# An antibody Fv against a Rhodobacterales DNA primase

The starting design was an antibody Fv that sat against a helical, acidic surface of DNA primase from Rhodobacterales, mostly through its heavy-chain loops.

Target sequence: MRPMLIAAFCLLPVMAVAENPMCAPTGEIVALAVEARKSGEEGPAAITAITAEMTGDVALYAPAVQPLVDWVYSLDEAQLAEDVAGSYVTQCEAQ

Starting design: VH: QVQLVQSGAEVKKPGASVKVSCKAFGYSITYSYIHWVRQAPGQGLEWVGWIKILSGNTNYAQKFQGRVTMTRDTSISTAYMELSRLRSDDTAVYYCARWLRLNPEAIIWGQGTMVTVSS VL: DIQMTQSPSSVSASVGDRVTIACRASESISNELNWYQQRPGKAPQLLIYAASRLKSGVPSRFSGSGSGTDFTLTINSLQPEDFATYYCQQSYSDSTTFGGGTKLEIK

Predicted structure:
């Protein structure tokens, strides 16, 4: 649950950079995953569709799509009702 | 080639409604927001609202609340904006734009639809 | 809604000049400020996103800077094709808003 957020963060290709530049793009991936799940999309379909949006400067974050979608799809309904993407970004920024 | 193609120009009388379509070619818009932005002749850009294509959720600018309805038909990759109780100051070019905060650089604009409201 | 104040409303300049356009937000929008170019009769085109990042294919004479509430677009060595109207737009909130525009006229 909450520990999985930390574990998912540890699985990302993290570079030590000021402002933690990965947090905003990966937070948007989480937001899309939440919407996909709430809309009844299957996890594999969401991974495919979100990955297709990873072009240009954000293409380097494409490897994060699967683990973040898998994590969002593992949440229970109470967790999903919270601001999942906002909490993710806050914890990402605190690293 | 990815593009958004909008329906043709409309001439309407005050009090009528207009429905503008925005059809996507060359990709799926399922995970996109479709924004609607208008521009009266000689004036600046004015945001009307957006629709999340996947959920159908909408957010309208307060100025248009109660007069605008945004819908979509995912089976034909098309978004719609309907504006009711038209007034002469609704005369404008109406643009649709596909935008996603994840990848802002990938924004795509439709060609615009002129809506003229005159008596 | 976040108000976006753009200045000047118009500017006349010569080919080769440096032009600076300002945009101010009524509250902090971090770096979520975009710049658009609009030629007469055309849809707007993205120039800069995230305050300072050039869209692929945009000439390097365009640059953006700022964060928080104060932002600038700079065009170095103005070219004839830069005759257009320029808009800032905040994408920080769900109810996005545009600046009033700056019409750039070439002498």
């Amino acid at each position: 649950m909450r520990p999985m957020l930390i574990a998912a963060f540890c699985l990302l290709p993290v570079m030590a950079v000021a402002e933690n530049p990965m947090c905003a793009p990966t937070g948007e991936i989480v937001a899309l995953a939440v919407e996909a799940r709430k809309s009844g999309e299957e996890g594999p379909a969401a991974i495919t569709a979100i990955t297709a949006e990873m072009t240009g400067d954000v293409a380097l974050y494409a490897p994060a799509v699967q683990p973040l979608v898998d994590w969002v799809y593992s949440l229970d309904e109470a967790q999903l009702a919270e601001d999942v993407a906002g909490s993710y970004v806050t914890q990402c920024e605190a690293q | 080639q990815v593009q958004l193609v909008q329906s043709g120009a409309e001439v309407k009388k005050p009090g009528a409604s207009v429905k503008v379509s925005c059809k996507a070619f060359g990709y799926s818009i399922t995970y996109s927001y479709i924004h609607w932005v208008r521009q009266a002749p000689g004036q600046g850009l004015e945001w009307v609202g957006w629709i999340k294509i996947l959920s159908g959720n909408t957010n309208y600018a307060q100025k248009f609340q109660g007069r605008v309805t945004m819908t979509r038909d995912t089976s034909i990759s098309t978004a719609y904006m309907e504006l009711s109780r038209l007034r002469s100051d609704d005369t404008a070019v109406y643009y649709c734009a596909r935008w996603l905060r994840l990848n802002p650089e990938a924004i795509i604009w439709g060609q615009g639809t002129m809506v003229t409201v005159s008596s | 809604d976040i108000q976006m104040t753009q200045s000047p409303s118009s500017v006349s300049a010569s080919v080769g000049d440096r032009v600076t356009i300002a945009c101010r937000a009524s509250e902090s929008i971090s770096n979520e400020l975009n710049w658009y170019q609009q030629r007469p009769g055309k849809a707007p085109q993205l120039l800069i996103y995230a305050a300072s990042r050039l869209k692929s294919g945009v000439p390097s004479r365009f640059s953006g800077s700022g964060s928080g509430t104060d932002f600038t677009l700079t065009i170095n060595s103005l070219q004839p094709e830069d005759f257009a109207t320029y808009y800032c737009q905040q994408s920080y909130s769900d109810s996005t808003t545009f600046g009033g525009g700056t019409k750039l006229e070439i002498k």

Every structure and binding outcome here came from computation, and nothing was measured. H: and L: mark the binder's heavy and light chains, each numbered sequentially, while unprefixed residues belong to the target.

H:Y31, H:L54, H:L100 and H:L102 lay against the helices, and H:N103 hydrogen-bonded where a helix ran into a loop. Salt bridges joined H:K52 to E35, H:R98 to E53 and L:R53 to D57.

## Trial 1: H:R101N

We began in CDR-H3, where an arginine resting against E28 became asparagine. With this substitution, the complex was predicted to form more readily, and the variant became the baseline. Asparagine still met E28, while H:Y27 gained packing and a hydrogen bond with E53. The benefit may therefore have been indirect.

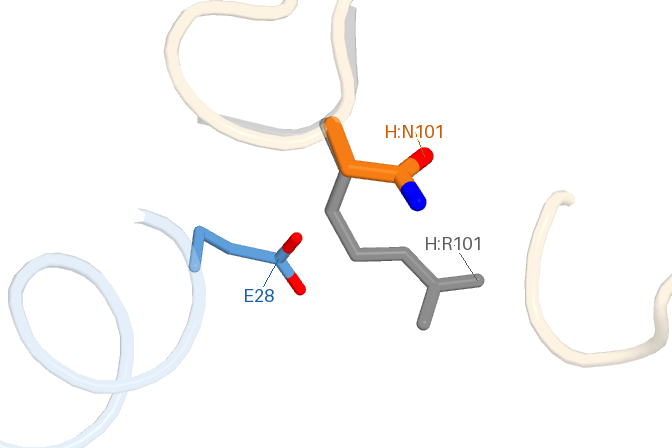
H:R101N beside E28, with the old side chain gray, the new one orange and the target's residues blue. Throughout, dashed lines are the polar contacts of just the one model drawn; a bond that most other predictions lack is treated as absent in the text.

## Trial 2: H:L54D

In CDR-H2, H:L54 lay across E35, A36, S39 and E41. As a result of changing it to aspartate, much predicted affinity was lost. Of those partners only E35 remained, and the like charges probably repelled. The pose shifted: H:Y31 left I50 and hydrogen-bonded to E41, while H:Y27 and H:S55 lost their hydrogen bonds.

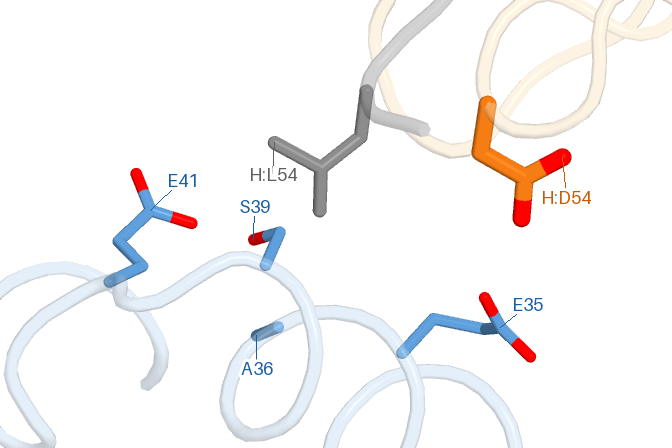
H:L54D with E35, A36, S39 and E41.

## Trial 3: L:R53H

Over in CDR-L2, histidine replaced the arginine paired with D57. The variant was predicted to keep roughly the affinity of the baseline, which stayed in place. Histidine found no stable partner, and the H:Y27 hydrogen bond also went, suggesting that this salt bridge contributed little.

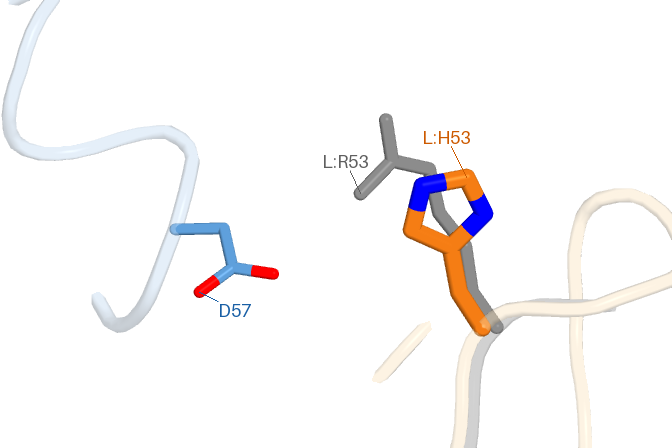
L:R53H with D57.

## Trial 4: H:R98W

Next, tryptophan replaced the CDR-H3 arginine that formed a salt bridge with E53. Predicted binding after this substitution: greatly reduced. The variant could not be placed reliably on the target. Lost charge, added bulk or both could have been responsible.

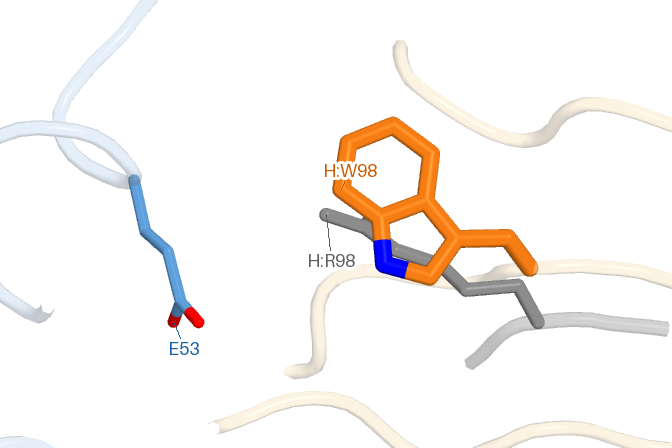
H:R98W with E53.

## Trial 5: L:Y49H

The framework residue L:Y49 hydrogen-bonded to D57. With histidine there, the complex was expected to form about as readily, and the baseline stood. The shorter ring only grazed D57, and H:S55 lost its bond to E35. Apparently neither hydrogen bond was essential.

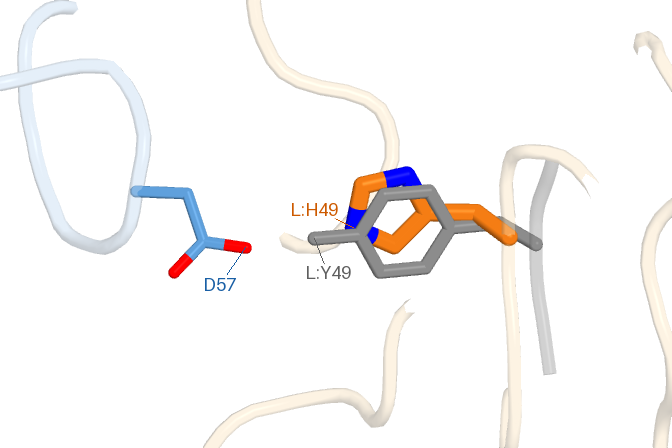
L:Y49H with D57.

## Trial 6: H:L102M

In CDR-H3, H:L102 nestled among P25, E28, L32 and M54. As a result of the switch to methionine, predicted affinity was lost. The new side chain traded P25 for E53 and kept the rest. Perhaps branched leucine fitted this patch better than a longer, more flexible chain.

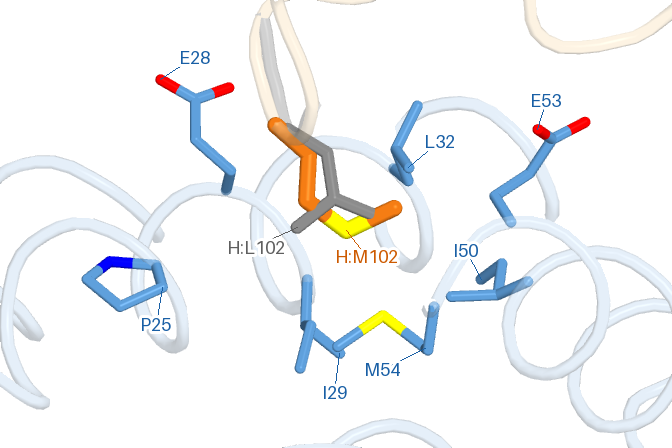
H:L102M among target residues including P25, E28, L32, E53 and M54.

## Trial 7: H:S28E

Glutamate replaced a CDR-H1 serine that just brushed E53. The variant was predicted to lose affinity for the target. Glutamate also scarcely reached E53, so the contacts did not explain the loss, though extra negative charge near an acidic surface may have mattered.

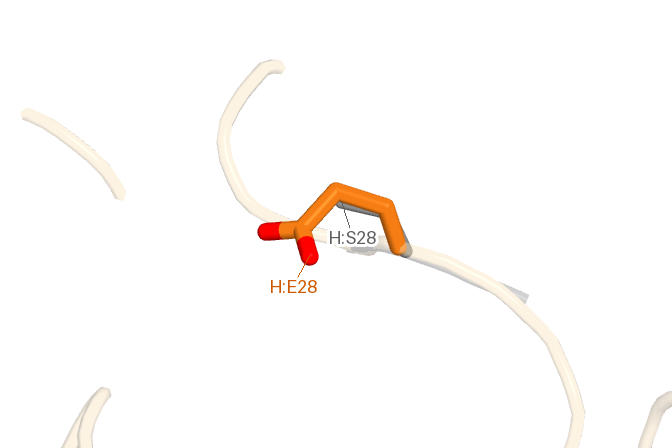
H:S28E, with no target residue near enough to be drawn.

## Trial 8: H:Y27R

One position earlier in CDR-H1, arginine replaced the tyrosine that leaned on E53 and hydrogen-bonded to it. Predicted binding after this substitution: improved. The variant became the baseline, carrying H:R101N with it.

Arginine formed a salt bridge with E53 and a hydrogen bond to the backbone of A52, while H:L102 lost touch with P25. E53 now had two positive partners, H:R27 and H:R98, which plausibly suited its carboxylate better.

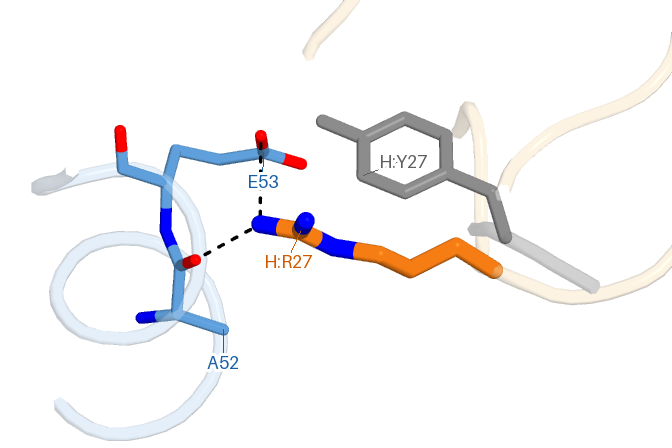
H:Y27R with A52 and E53.

## Trial 9: H:L54K

Back in CDR-H2, H:L54 still covered E35, A36, S39 and E41. With lysine in its place, the complex was predicted to form far less readily. Lysine did make a salt bridge with E41 and a hydrogen bond to S39, but it gave up A36, and H:Y31 lost A46. Both charges had now fared badly here, suggesting that leucine's nonpolar packing was worth more than new polar bonds.

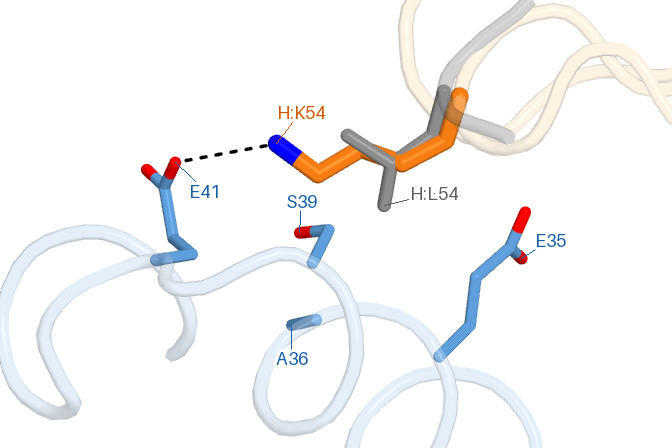
H:L54K with E35, A36, S39 and E41.

## Trial 10: H:Y31W

In CDR-H1, H:Y31 filled a hydrophobic patch made of L32, A36, A46, A49 and I50. As a result of enlarging it to tryptophan, a great deal of predicted affinity was lost. The bigger ring reached E41 but left I50, and H:L54 lost its own contact with E41. The site may have been too snug for an indole.

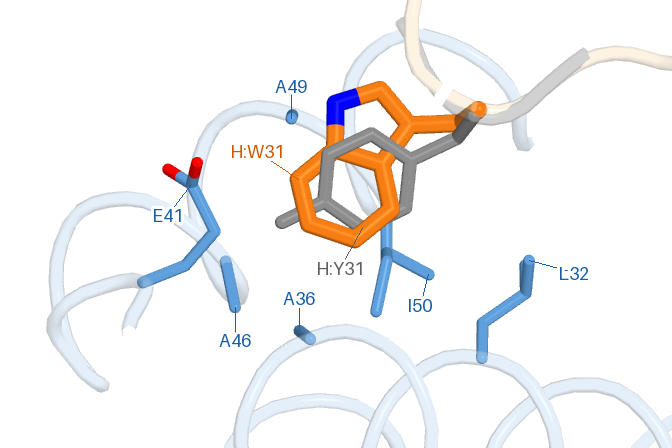
H:Y31W with L32, A36, E41, A46, A49 and I50.

## Trial 11: H:N103L

In CDR-H3, H:N103 hydrogen-bonded to the backbone of E53 and T55 and to the T55 side chain, while resting on V58. The leucine variant was predicted to lose much of its affinity, and no dependable pose emerged. Leucine is similar in size, but its side chain cannot form hydrogen bonds, so the amide probably served as an anchor.

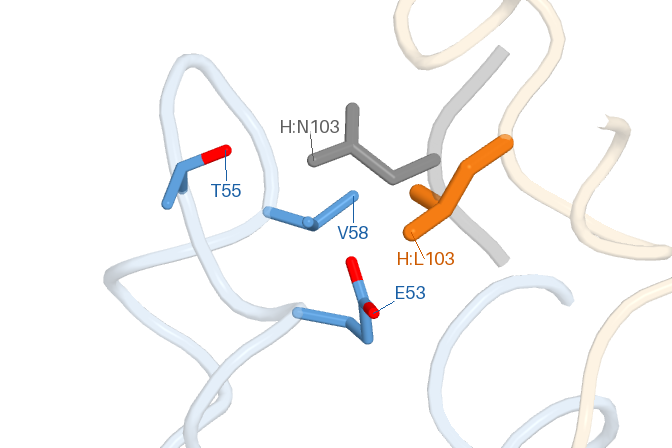
H:N103L laid onto the earlier design's pose, with E53, T55 and V58.

## Trial 12: H:R98Y

Tyrosine replaced H:R98, the CDR-H3 salt-bridge partner of E53. Predicted binding after this substitution: reduced. Tyrosine hydrogen-bonded to E53, and H:L100 picked up contact with L32, but a neutral hydroxyl seemed only a partial replacement for the charge.

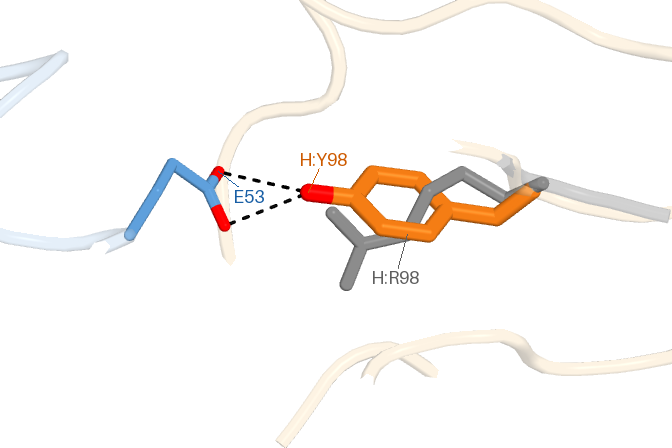
H:R98Y with E53.

## Trial 13: L:R53K

In CDR-L2, L:R53 still held its salt bridge with D57. With lysine there, the complex was expected to form about as readily, and arginine was retained. Lysine hardly reached D57. As with histidine, giving up the bridge appeared to cost little.

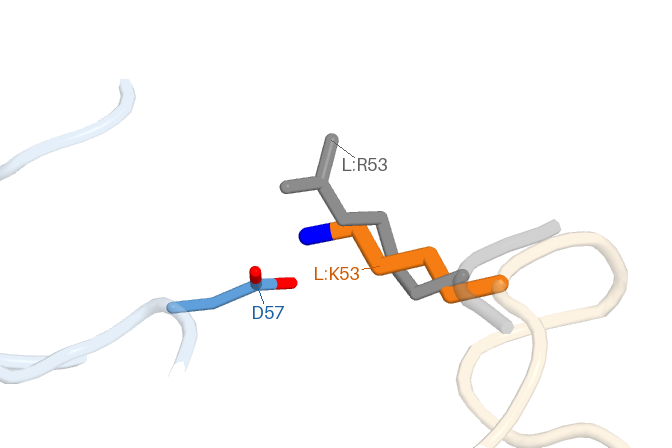
L:R53K with D57.

## Trial 14: H:R98G

Glycine at H:R98 removed the side chain that paired with E53. As a result, predicted affinity fell steeply, and the variant had no trustworthy pose. Crowding could not explain this loss, which pointed to the missing salt bridge and perhaps a looser CDR-H3.

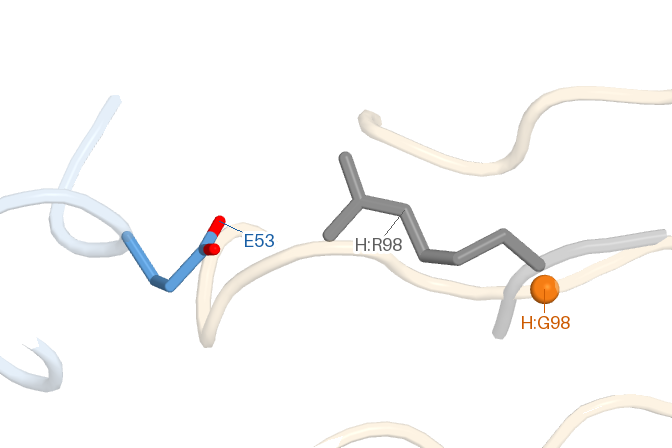
H:R98G laid onto the earlier design's pose, with E53.

## Trial 15: H:R98H

Histidine then replaced the same arginine opposite E53. The variant was predicted to lose affinity heavily. Histidine, shorter and usually neutral, only skimmed E53. H:L102 regained P25, but H:E105 came close to the like-charged D57. Taken together, the replacements suggested that this position needed both reach and positive charge.

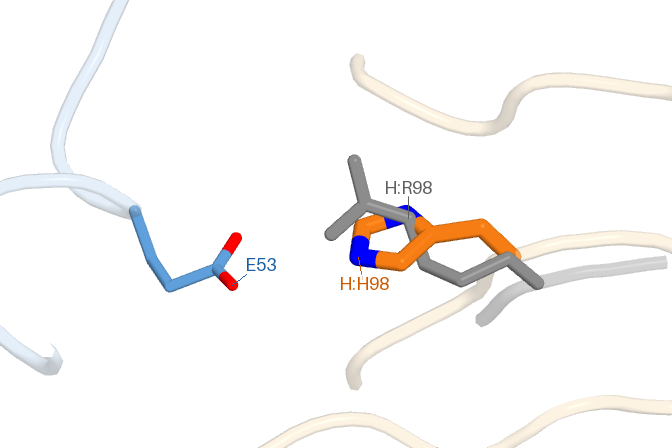
H:R98H with E53.

## H:Y27R + H:R101N and what the target wanted

The best design was H:Y27R + H:R101N. It was predicted to bind far better than the start, with moderate confidence in its modelled interface.

Final design: VH: QVQLVQSGAEVKKPGASVKVSCKAFGRSITYSYIHWVRQAPGQGLEWVGWIKILSGNTNYAQKFQGRVTMTRDTSISTAYMELSRLRSDDTAVYYCARWLNLNPEAIIWGQGTMVTVSS VL: DIQMTQSPSSVSASVGDRVTIACRASESISNELNWYQQRPGKAPQLLIYAASRLKSGVPSRFSGSGSGTDFTLTINSLQPEDFATYYCQQSYSDSTTFGGGTKLEIK

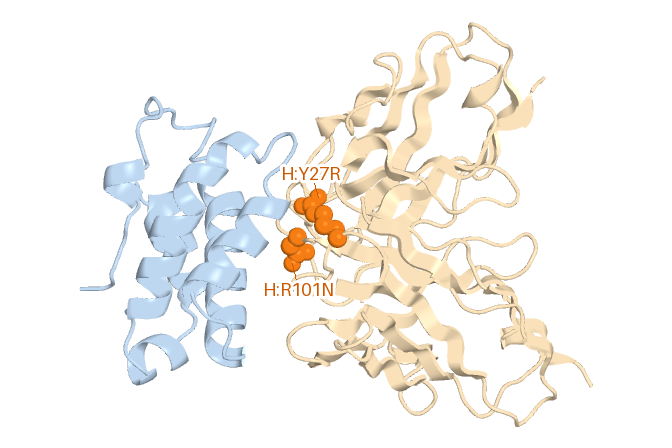
The final complex, with the target pale blue, the binder pale orange and the H:Y27R + H:R101N side chains as orange spheres.

The predictions favored an interface carried by the heavy chain. Its polar center was E53, met by arginines H:R27 and H:R98, with the H:N103 amide holding the backbone of E53 and T55. Around it, they favored closely fitted packing: tyrosine H:Y31 on the hydrophobic patch, leucine H:L54 over A36, and leucine H:L102 against L32 and M54. The light-chain contacts with D57 tolerated the substitutions tried.

The changes to avoid were replacing H:R98, removing the H:N103 amide, enlarging H:Y31, swapping H:L102 for methionine, making H:S28 acidic, and putting either charge at H:L54. Even beside E28, neutral H:N101 was preferred to arginine. On this acidic surface, the predictions rewarded added positive charge only where it reached E53.